User: What surface does my 83-residue minibinder cover on this GCN5-related N-acetyltransferase from Shewanella?

Target: MTTKSSLPTSSLFETAFSSQRLNISPMPKFDHFQAQSVTQDPDKENAMIAEVMALLTPAATAYLPSEWLELNSITATKSWYQQRGNEGGFYGIRLKPDDRLVGLVFLSHVTDENSAMHIGYLLQESCWGQGYGSELIAAIITWASLQPNIHTLIAGVEADNHASIAVLKKNGFKSQSSNTASSTLFLQRQIDNSK

Starting binder: MKILASVKFEVDSDTEEVKVTNEDGLTVDVIYEDGEVIVTLRDKNGELADEGYEVYVGNRKEGDKTKVVVHVYEKSSVWKANQ

In silico complex, binder last:
């Protein structure tokens, strides 16, 4: 008996989208510690986990939770992967045309009143400085504008992560006036989804 | 991301204060004053709870009123932009 279970037949986080150079799609499910996935192939599962593990370098995770730096085995990374899939939207960023995994996007729809969605992401170091961050954010904005209940995008960023702040501000994100003890800046952008 | 508490209210004056306490005894005290939002967190013992949390503050005008939203997150669960 599950009183808190949600079994979406159609959910916000099932739709892939793309940009000029990027395909952004939900990461494959490996089920929540249970053998009920539609496809279970241990070799493919381990290959995917190894691919993700290769993304989680110190540089790529520098402004993310410090416990993510301790993912140094297939087992630890698999556990982490499953947790990310249970927290909301968990997307892979794949570079066209060979669909190599180059990053991850984390999405959470957090409130009905503002209909806000929190975003987080990382890109592997080899993709930095080539406009992929701005291209990704623009693609997320376009995707969000097609959703009926997303009116605000929110991105958390460490105050000294100037590159990411610049990318967000270039895409119309702005800070709010507040007085908190948080080291994280939360920037937000309104989404016009009039159709 | 793991929300530990949320505070939501509408303001049609220059000041307003709202407090919410969650099931674990965490109290979120939100003061809106002249366009500024001030958030104080206190644990179940009434002491300042200034570690382990991240606080999102949003406000939005709807007509003549301002809606204020505050979310308190477990710090280890907050996703951020990087590059």
């Amino acid at each position: 008996m599950t009183t808190k279970s949600s079994l979406p037949t159609s959910s916000l986080f099932e739709t892939a989208f793309s940009s000029q150079r990027l395909n952004i799609s939900p990461m494959p499910k490996f089920d929540h510690f249970q053998a009920q996935s539609v496809t279970q192939d241990p070799d493919k599962e381990n290959a995917m986990i190894a691919e993700v593990m290769a993304l989680l370098t110190p540089a790529a995770t520098a402004y993310l939770p410090s416990e993510w730096l301790e993912l140094n085995s297939i087992t630890a990374t698999k556990s982490w992967y499953q947790q990310r899939g249970n927290e909301g939207g968990f997307y892979g960023i794949r570079l066209k045309p060979d669909d190599r995994l180059v990053g991850l996007v984390f999405l959470s729809h957090v409130t009905d009143e503002n209909s806000a969605m929190h975003i987080g992401y990382l890109l592997q170091e080899s993709c930095w400085g080539q406009g992929y961050g701005s291209e990704l954010i623009a693609a997320i904005i376009t995707w969000a504008s097609l959703q009926p209940n997303i009116h605000t995008l929110i991105a958390g960023v460490e105050a000294d992560n100037h590159a990411s702040i610049a990318v967000l501000k270039k895409n119309g994100f702005k800070s709010q006036s507040s007085n908190t003890a948080s080291s994280t800046l939360f920037l937000q952008r309104q989404i016009d989804n009039s159709k | 991301m793991k929300i530990l508490a949320s505070v939501k209210f509408e303001v049609d004056s220059d000041t307003e204060e709202v407090k919410v306490t969650n099931e674990d005894g965490l109290t979120v005290d939100v003061i809106y004053e002249d366009g500024e939002v001030i958030v104080t967190l206190r644990d179940k013992n009434g002491e300042l709870a200034d570690e382990g949390y991240e606080v999102y503050v949003g406000n939005r005008k709807e007509g003549d009123k301002t809606k204020v939203v505050v979310h308190v997150y477990e710090k280890s669960s907050v996703w951020k932009a990087n590059q």

Advisor: It covers several target strands and their adjoining loops. The binder's fifth strand lies against target I154, F186 and Q188, while its C-terminal tail makes backbone hydrogen bonds with target Y121 and G156. All structures and binding outcomes here are computed predictions, not measurements.

User: Binder Y56, in the fifth strand, rests against target I154 and F186 and hydrogen-bonds to Q188. Is binding enhanced by Y56→H?

Advisor: No, it is predicted to be essentially unaltered. Histidine keeps all these contacts, so a smaller polar ring seems sufficient. The starting design remains the incumbent, the best so far, on which each trial builds.

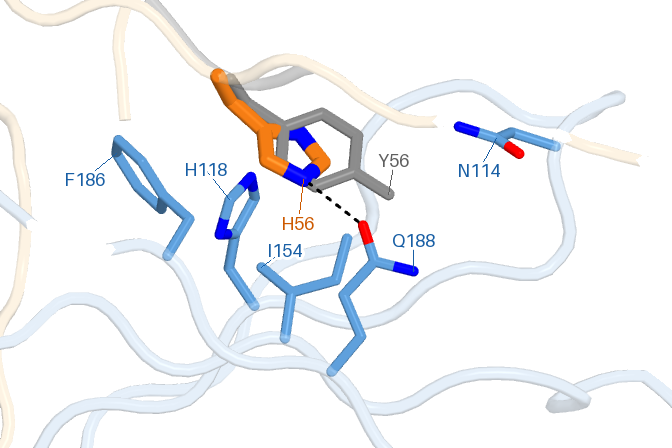
Y56→H, with the old side chain gray, the new one orange, and target I154, F186 and Q188 blue. Throughout, dashed lines are the polar contacts of just the one model drawn; the description keeps to bonds found in a majority of the models.

User: What happens to binding with Y56→I, at that same site?

Advisor: It is predicted to go down, so tyrosine stays. No reliable bound arrangement emerges. Isoleucine lacks the flat ring and hydrogen-bonding group that tyrosine and histidine share, and either could matter.

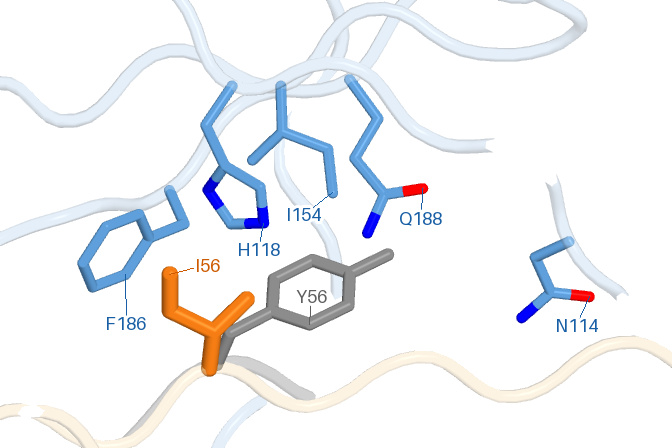
Y56→I beside target I154, F186 and Q188.

User: Binder I3, in the N-terminal loop, grazes target V110. I'm worried I3→V might wreck binding. Should I be?

Advisor: No, the prediction leaves binding alone. Valine grazes V110 too, suggesting the missing carbon contributes little. The incumbent stands.

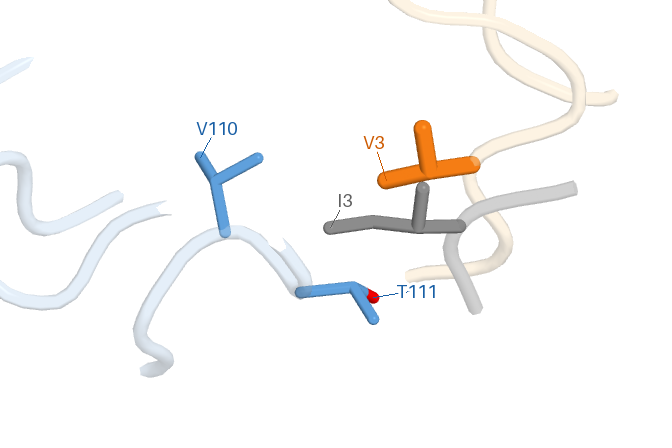
I3→V near target V110 and T111.

User: The binder's last residue, Q83, leans on target W128 and has a backbone hydrogen bond to S164. I only have budget for improvements. Does Q83→L qualify?

Advisor: It doesn't; predicted binding is flat, and glutamine stays. Leucine keeps the backbone bond and packs against target Y121, G133 and V167 instead, perhaps an even trade. Binder K67 also gains a salt bridge to target E113, without evident benefit.

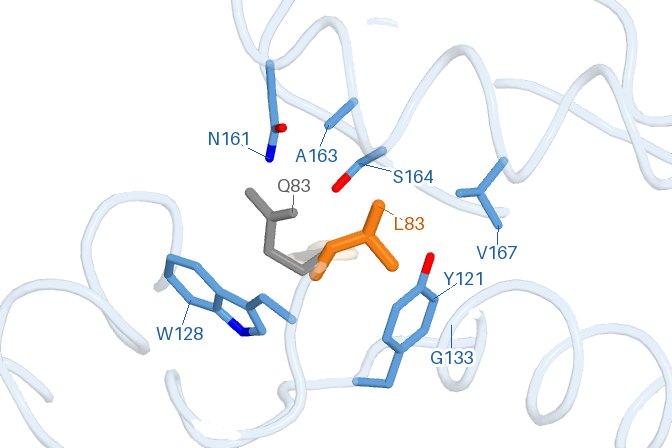
Q83→L among target Y121, W128, G133, S164 and V167.

User: Binder S76, in the tail, brushes target P65 and E67. If the binder carried S76→Q, would binding get stronger?

Advisor: No, it is expected to weaken, so the change is dropped. The binder cannot be placed with confidence; perhaps the longer side chain fits poorly beside this target loop.

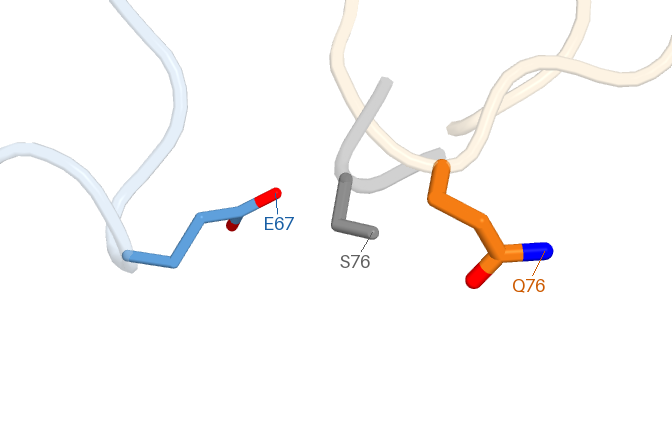
S76→Q near target E67.

User: Binder H71, in the sixth strand, sits against target V110. Does H71→Q leave binding unchanged?

Advisor: Yes, about unchanged in the prediction. Glutamine keeps that contact and hydrogen-bonds to V110's backbone, but binder V37 loses its backbone bond to target N179, among other shifts. These may cancel out. Histidine stays.

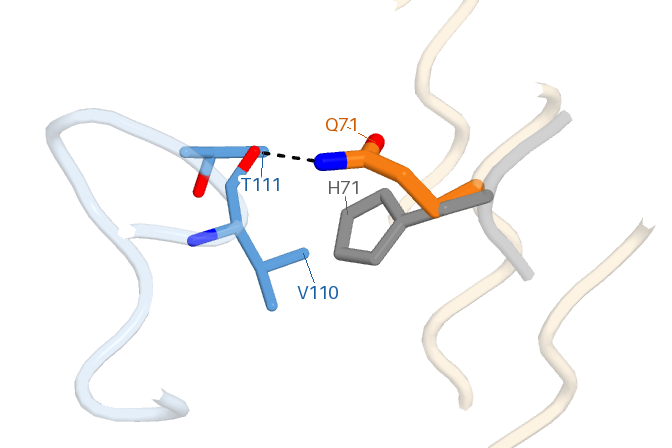
H71→Q beside target V110 and T111.

User: Back at binder S76, next to target P65 and E67, is binding enhanced by S76→T?

Advisor: No, predicted binding is diminished, and the incumbent holds. There is no trustworthy pose to inspect, though threonine's branching might disturb the tail's shape.

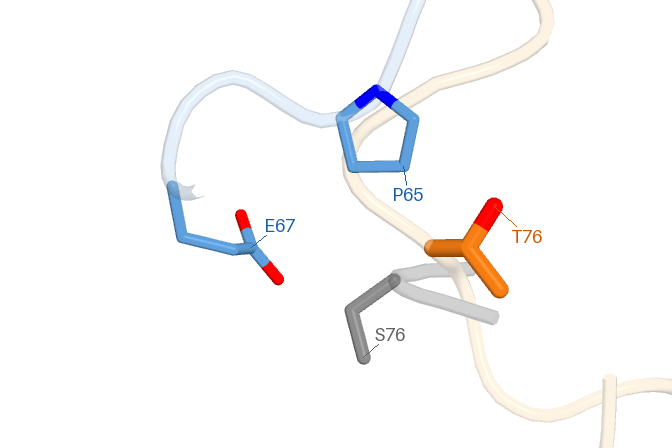
S76→T laid onto the earlier design's pose, near target P65 and E67.

User: Its neighbour, binder K75, only skims target S183. What happens with K75→I?

Advisor: Modelled binding goes down, so lysine stays. The binder's placement becomes uncertain, which that faint original contact doesn't explain.

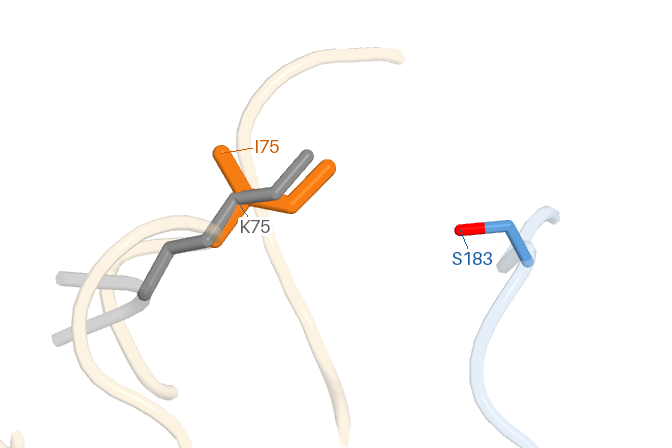
K75→I near target S183.

User: Binder V69, in the sixth strand, just reaches target N114. Should I worry about V69→L?

Advisor: No, it is predicted to enhance binding, and this variant becomes the incumbent. Leucine lightly touches target A116 as well. Binder K8 gains a hydrogen bond to target E113's backbone and binder W79 meets target H118, while contacts with target S178 and N179 go. The benefit may come from a small repositioning.

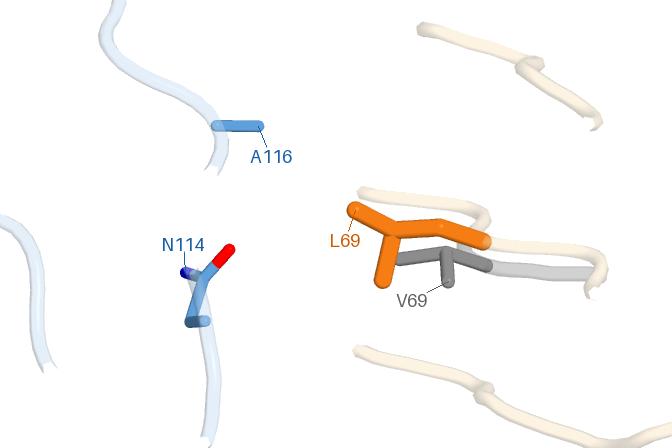
V69→L beside target N114 and A116.

User: Binder G58, in the fifth strand, has little contact with target Q176 and Q188. Does G58→D earn a place in my budget?

Advisor: It does; computed binding goes up, and the change is kept. Aspartate hydrogen-bonds to target N114 and Q188, probably helping because its carboxylate accepts bonds from amides where glycine offers no side chain. Binder V37 and V39 also gain backbone bonds to target N179.

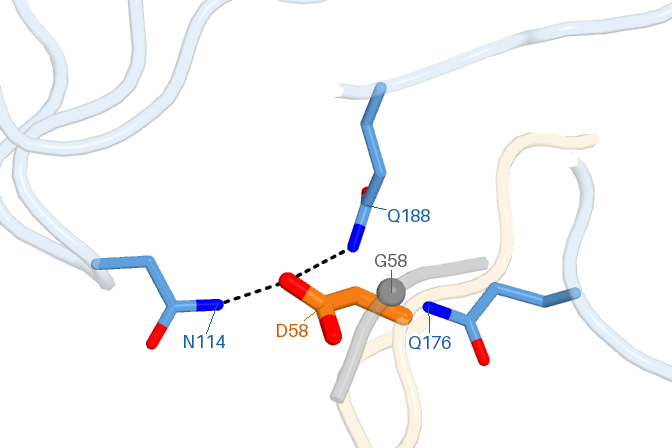
G58→D among target N114, Q176 and Q188.

User: Binder S76 still brushes target P65 and E67. Would S76→D make binding stronger?

Advisor: Yes, it is predicted to, and D76 joins the incumbent. Aspartate hydrogen-bonds to target S66. Elsewhere, bonds form to target E87, E113 and H118, while those to N179 go. A short polar side chain without threonine's branching next to the backbone may suit this spot, although glutamine and threonine are judged on an earlier design.

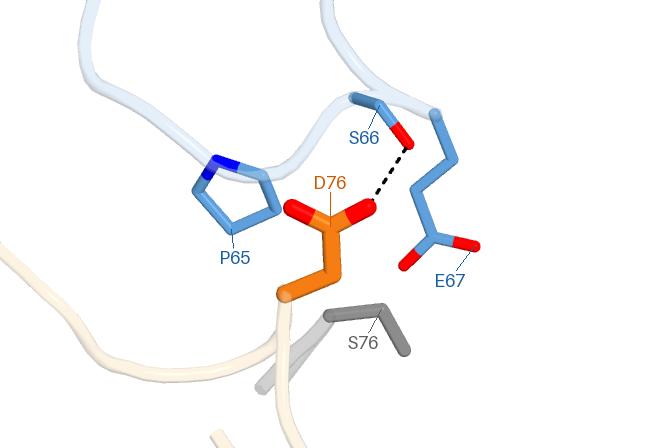
S76→D beside target P65, S66 and E67.

User: Binder W79, in the tail, nestles among target W68, E87, F106, L107, S108 and H118, with a backbone hydrogen bond to H118. Does W79→F leave binding unchanged?

Advisor: No, predicted binding goes down, so tryptophan stays. Phenylalanine keeps the hydrogen bond but packs only against W68 and F106. In this pose, the smaller ring seems to underfill the pocket.

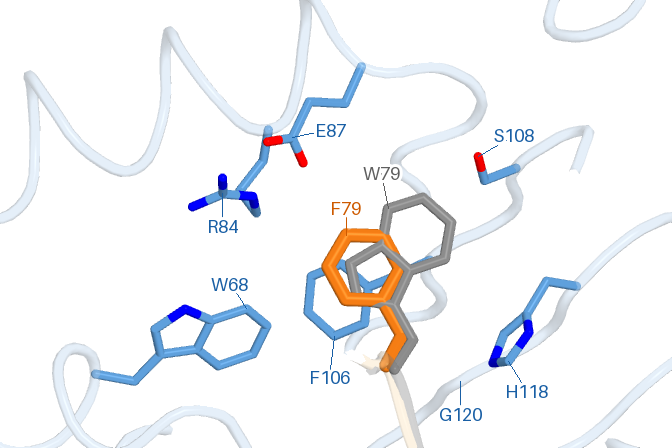
W79→F among target W68, E87, F106, S108 and H118.

User: Binder M1 touches target H118 and has a backbone bond to E87. Binder I38, in the fourth strand, grazes target N179, and binder H71 now grazes target N114 and I154. Is binding enhanced by M1→R, I38→L and H71→R together?

Advisor: No, it is predicted to be greatly diminished, and none is kept. With no dependable pose and three simultaneous changes, the cause can't be singled out.

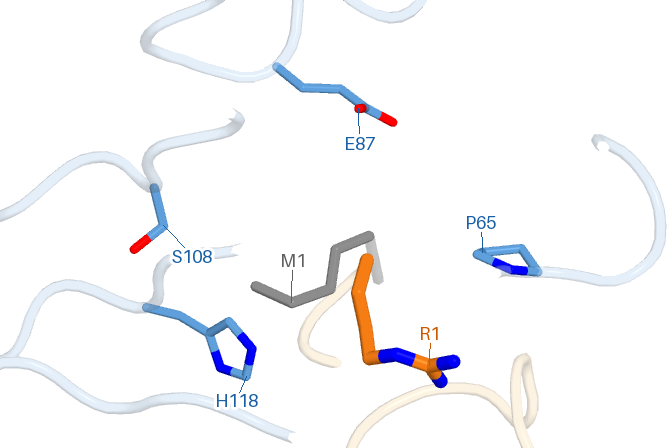
M1→R laid onto the earlier design's pose, near target E87 and H118.

User: Binder E54, in the fifth strand, hydrogen-bonds to target S182 and T184 and lies against F186. What happens with E54→A?

Advisor: Predicted binding goes up, making this the incumbent. Alanine packs against T184 and F186, binder Y53 gains a backbone bond to target S182, and binder M1 and I3 meet target V110. Several hydrogen bonds are lost, but a small nonpolar group may suit this patch better than a charge that is costly to shield from water.

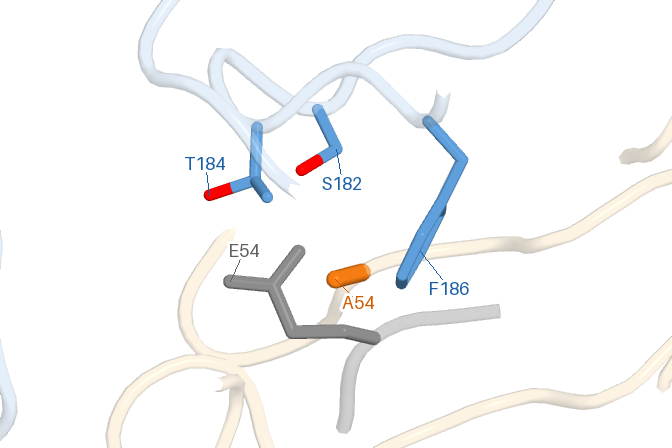
E54→A beside target S182, T184 and F186.

User: In the tail, binder N82 hydrogen-bonds to target N161 and the backbones of A59 and A60, and pairs backbones with Y121. I'm worried N82→L might wreck binding. Should I be?

Advisor: Yes, binding is predicted to worsen sharply, so asparagine stays. Leucine keeps the Y121 bond and contacts target A60, Y63 and W128, but that packing apparently cannot replace the amide's hydrogen bonds.

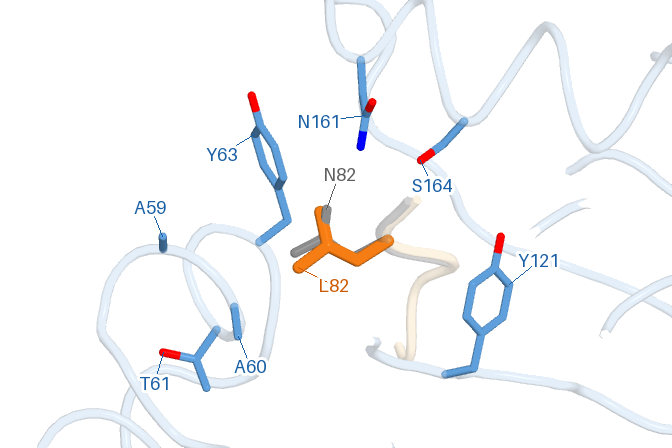
N82→L among target A59, A60, Y63, Y121 and N161.

User: Binder M1 now rests on target V110 and H118, binder H71 skims target T111 and E113, and binder W79 contacts target E87, F106, L107 and S108. Does combining M1→P, H71→E and W79→F qualify for my budget?

Advisor: It qualifies; predicted binding goes up, and all three are kept. Proline retains the H118 contact and glutamate grazes E113. Phenylalanine keeps tryptophan's partners, adds target H118 and I119, and pairs backbones with target G156. Since W79→F alone lowers predicted binding on an earlier incumbent, its fit probably depends on the surrounding changes. No single change can take the credit.

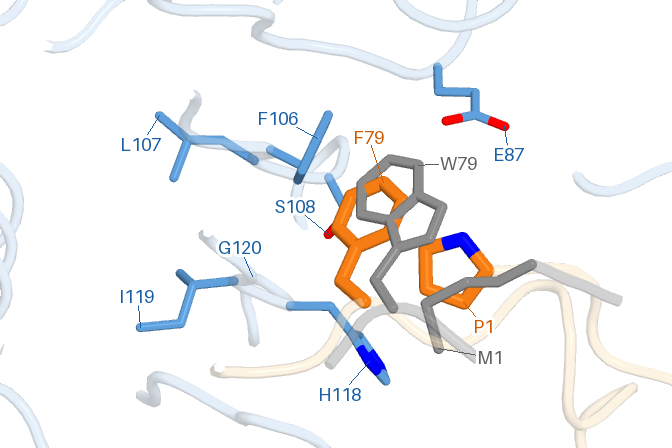
W79→F and M1→P near target E87, F106, H118 and I119.

User: Binder D76 now lies against target P65. Would reverting it, D76→S, strengthen binding?

Advisor: No, modelled binding stays about the same, and aspartate remains. Serine contacts P65 too. Aspartate's bond to target S66 is already absent here, which may explain why its advantage has faded.

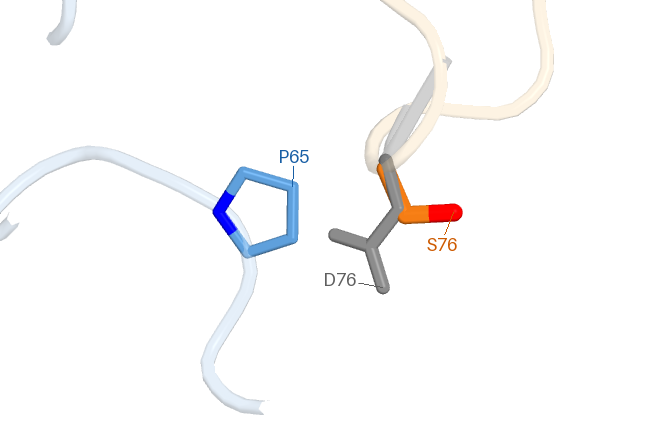
D76→S beside target P65.

User: Which design comes out best overall?

Advisor: The incumbent carrying M1→P, E54→A, G58→D, V69→L, H71→E, S76→D and W79→F. It is predicted to bind far better than the start, with a confidently modelled interface.

Final binder: PKILASVKFEVDSDTEEVKVTNEDGLTVDVIYEDGEVIVTLRDKNGELADEGYAVYVDNRKEGDKTKVLVEVYEKDSVFKANQ

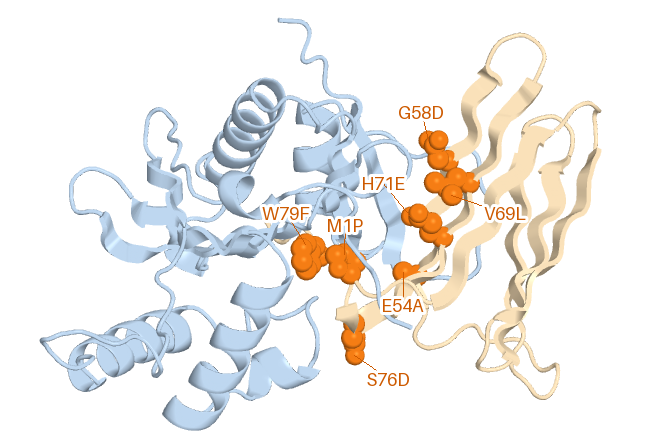
The final complex, target pale blue and binder pale orange, with side chains that differ from the start as orange spheres.

User: What does this target want from a binder?

Advisor: The predictions favor an interface carried by the fifth strand and the tail. Along the strand, they favor small, nonpolar alanine at 54 against target T184 and F186, a hydrogen-bonding ring at 56 against target I154, F186 and Q188, and aspartate at 58 for target N114 and Q188. On the next strand, leucine is preferred to valine at 69.

In the tail, they favor backbone pairing with target Y121 and G156, and asparagine's polar bonds at 82. Binder K75 and K80 both form salt bridges with target E158 in the final model. Position 79 holds an aromatic ring whose best size seems to depend on context, and 76 accepts aspartate or serine.

They disfavor isoleucine at 56 or 75, glutamine or threonine at 76, and especially leucine at 82 or the combination of M1→R, I38→L and H71→R.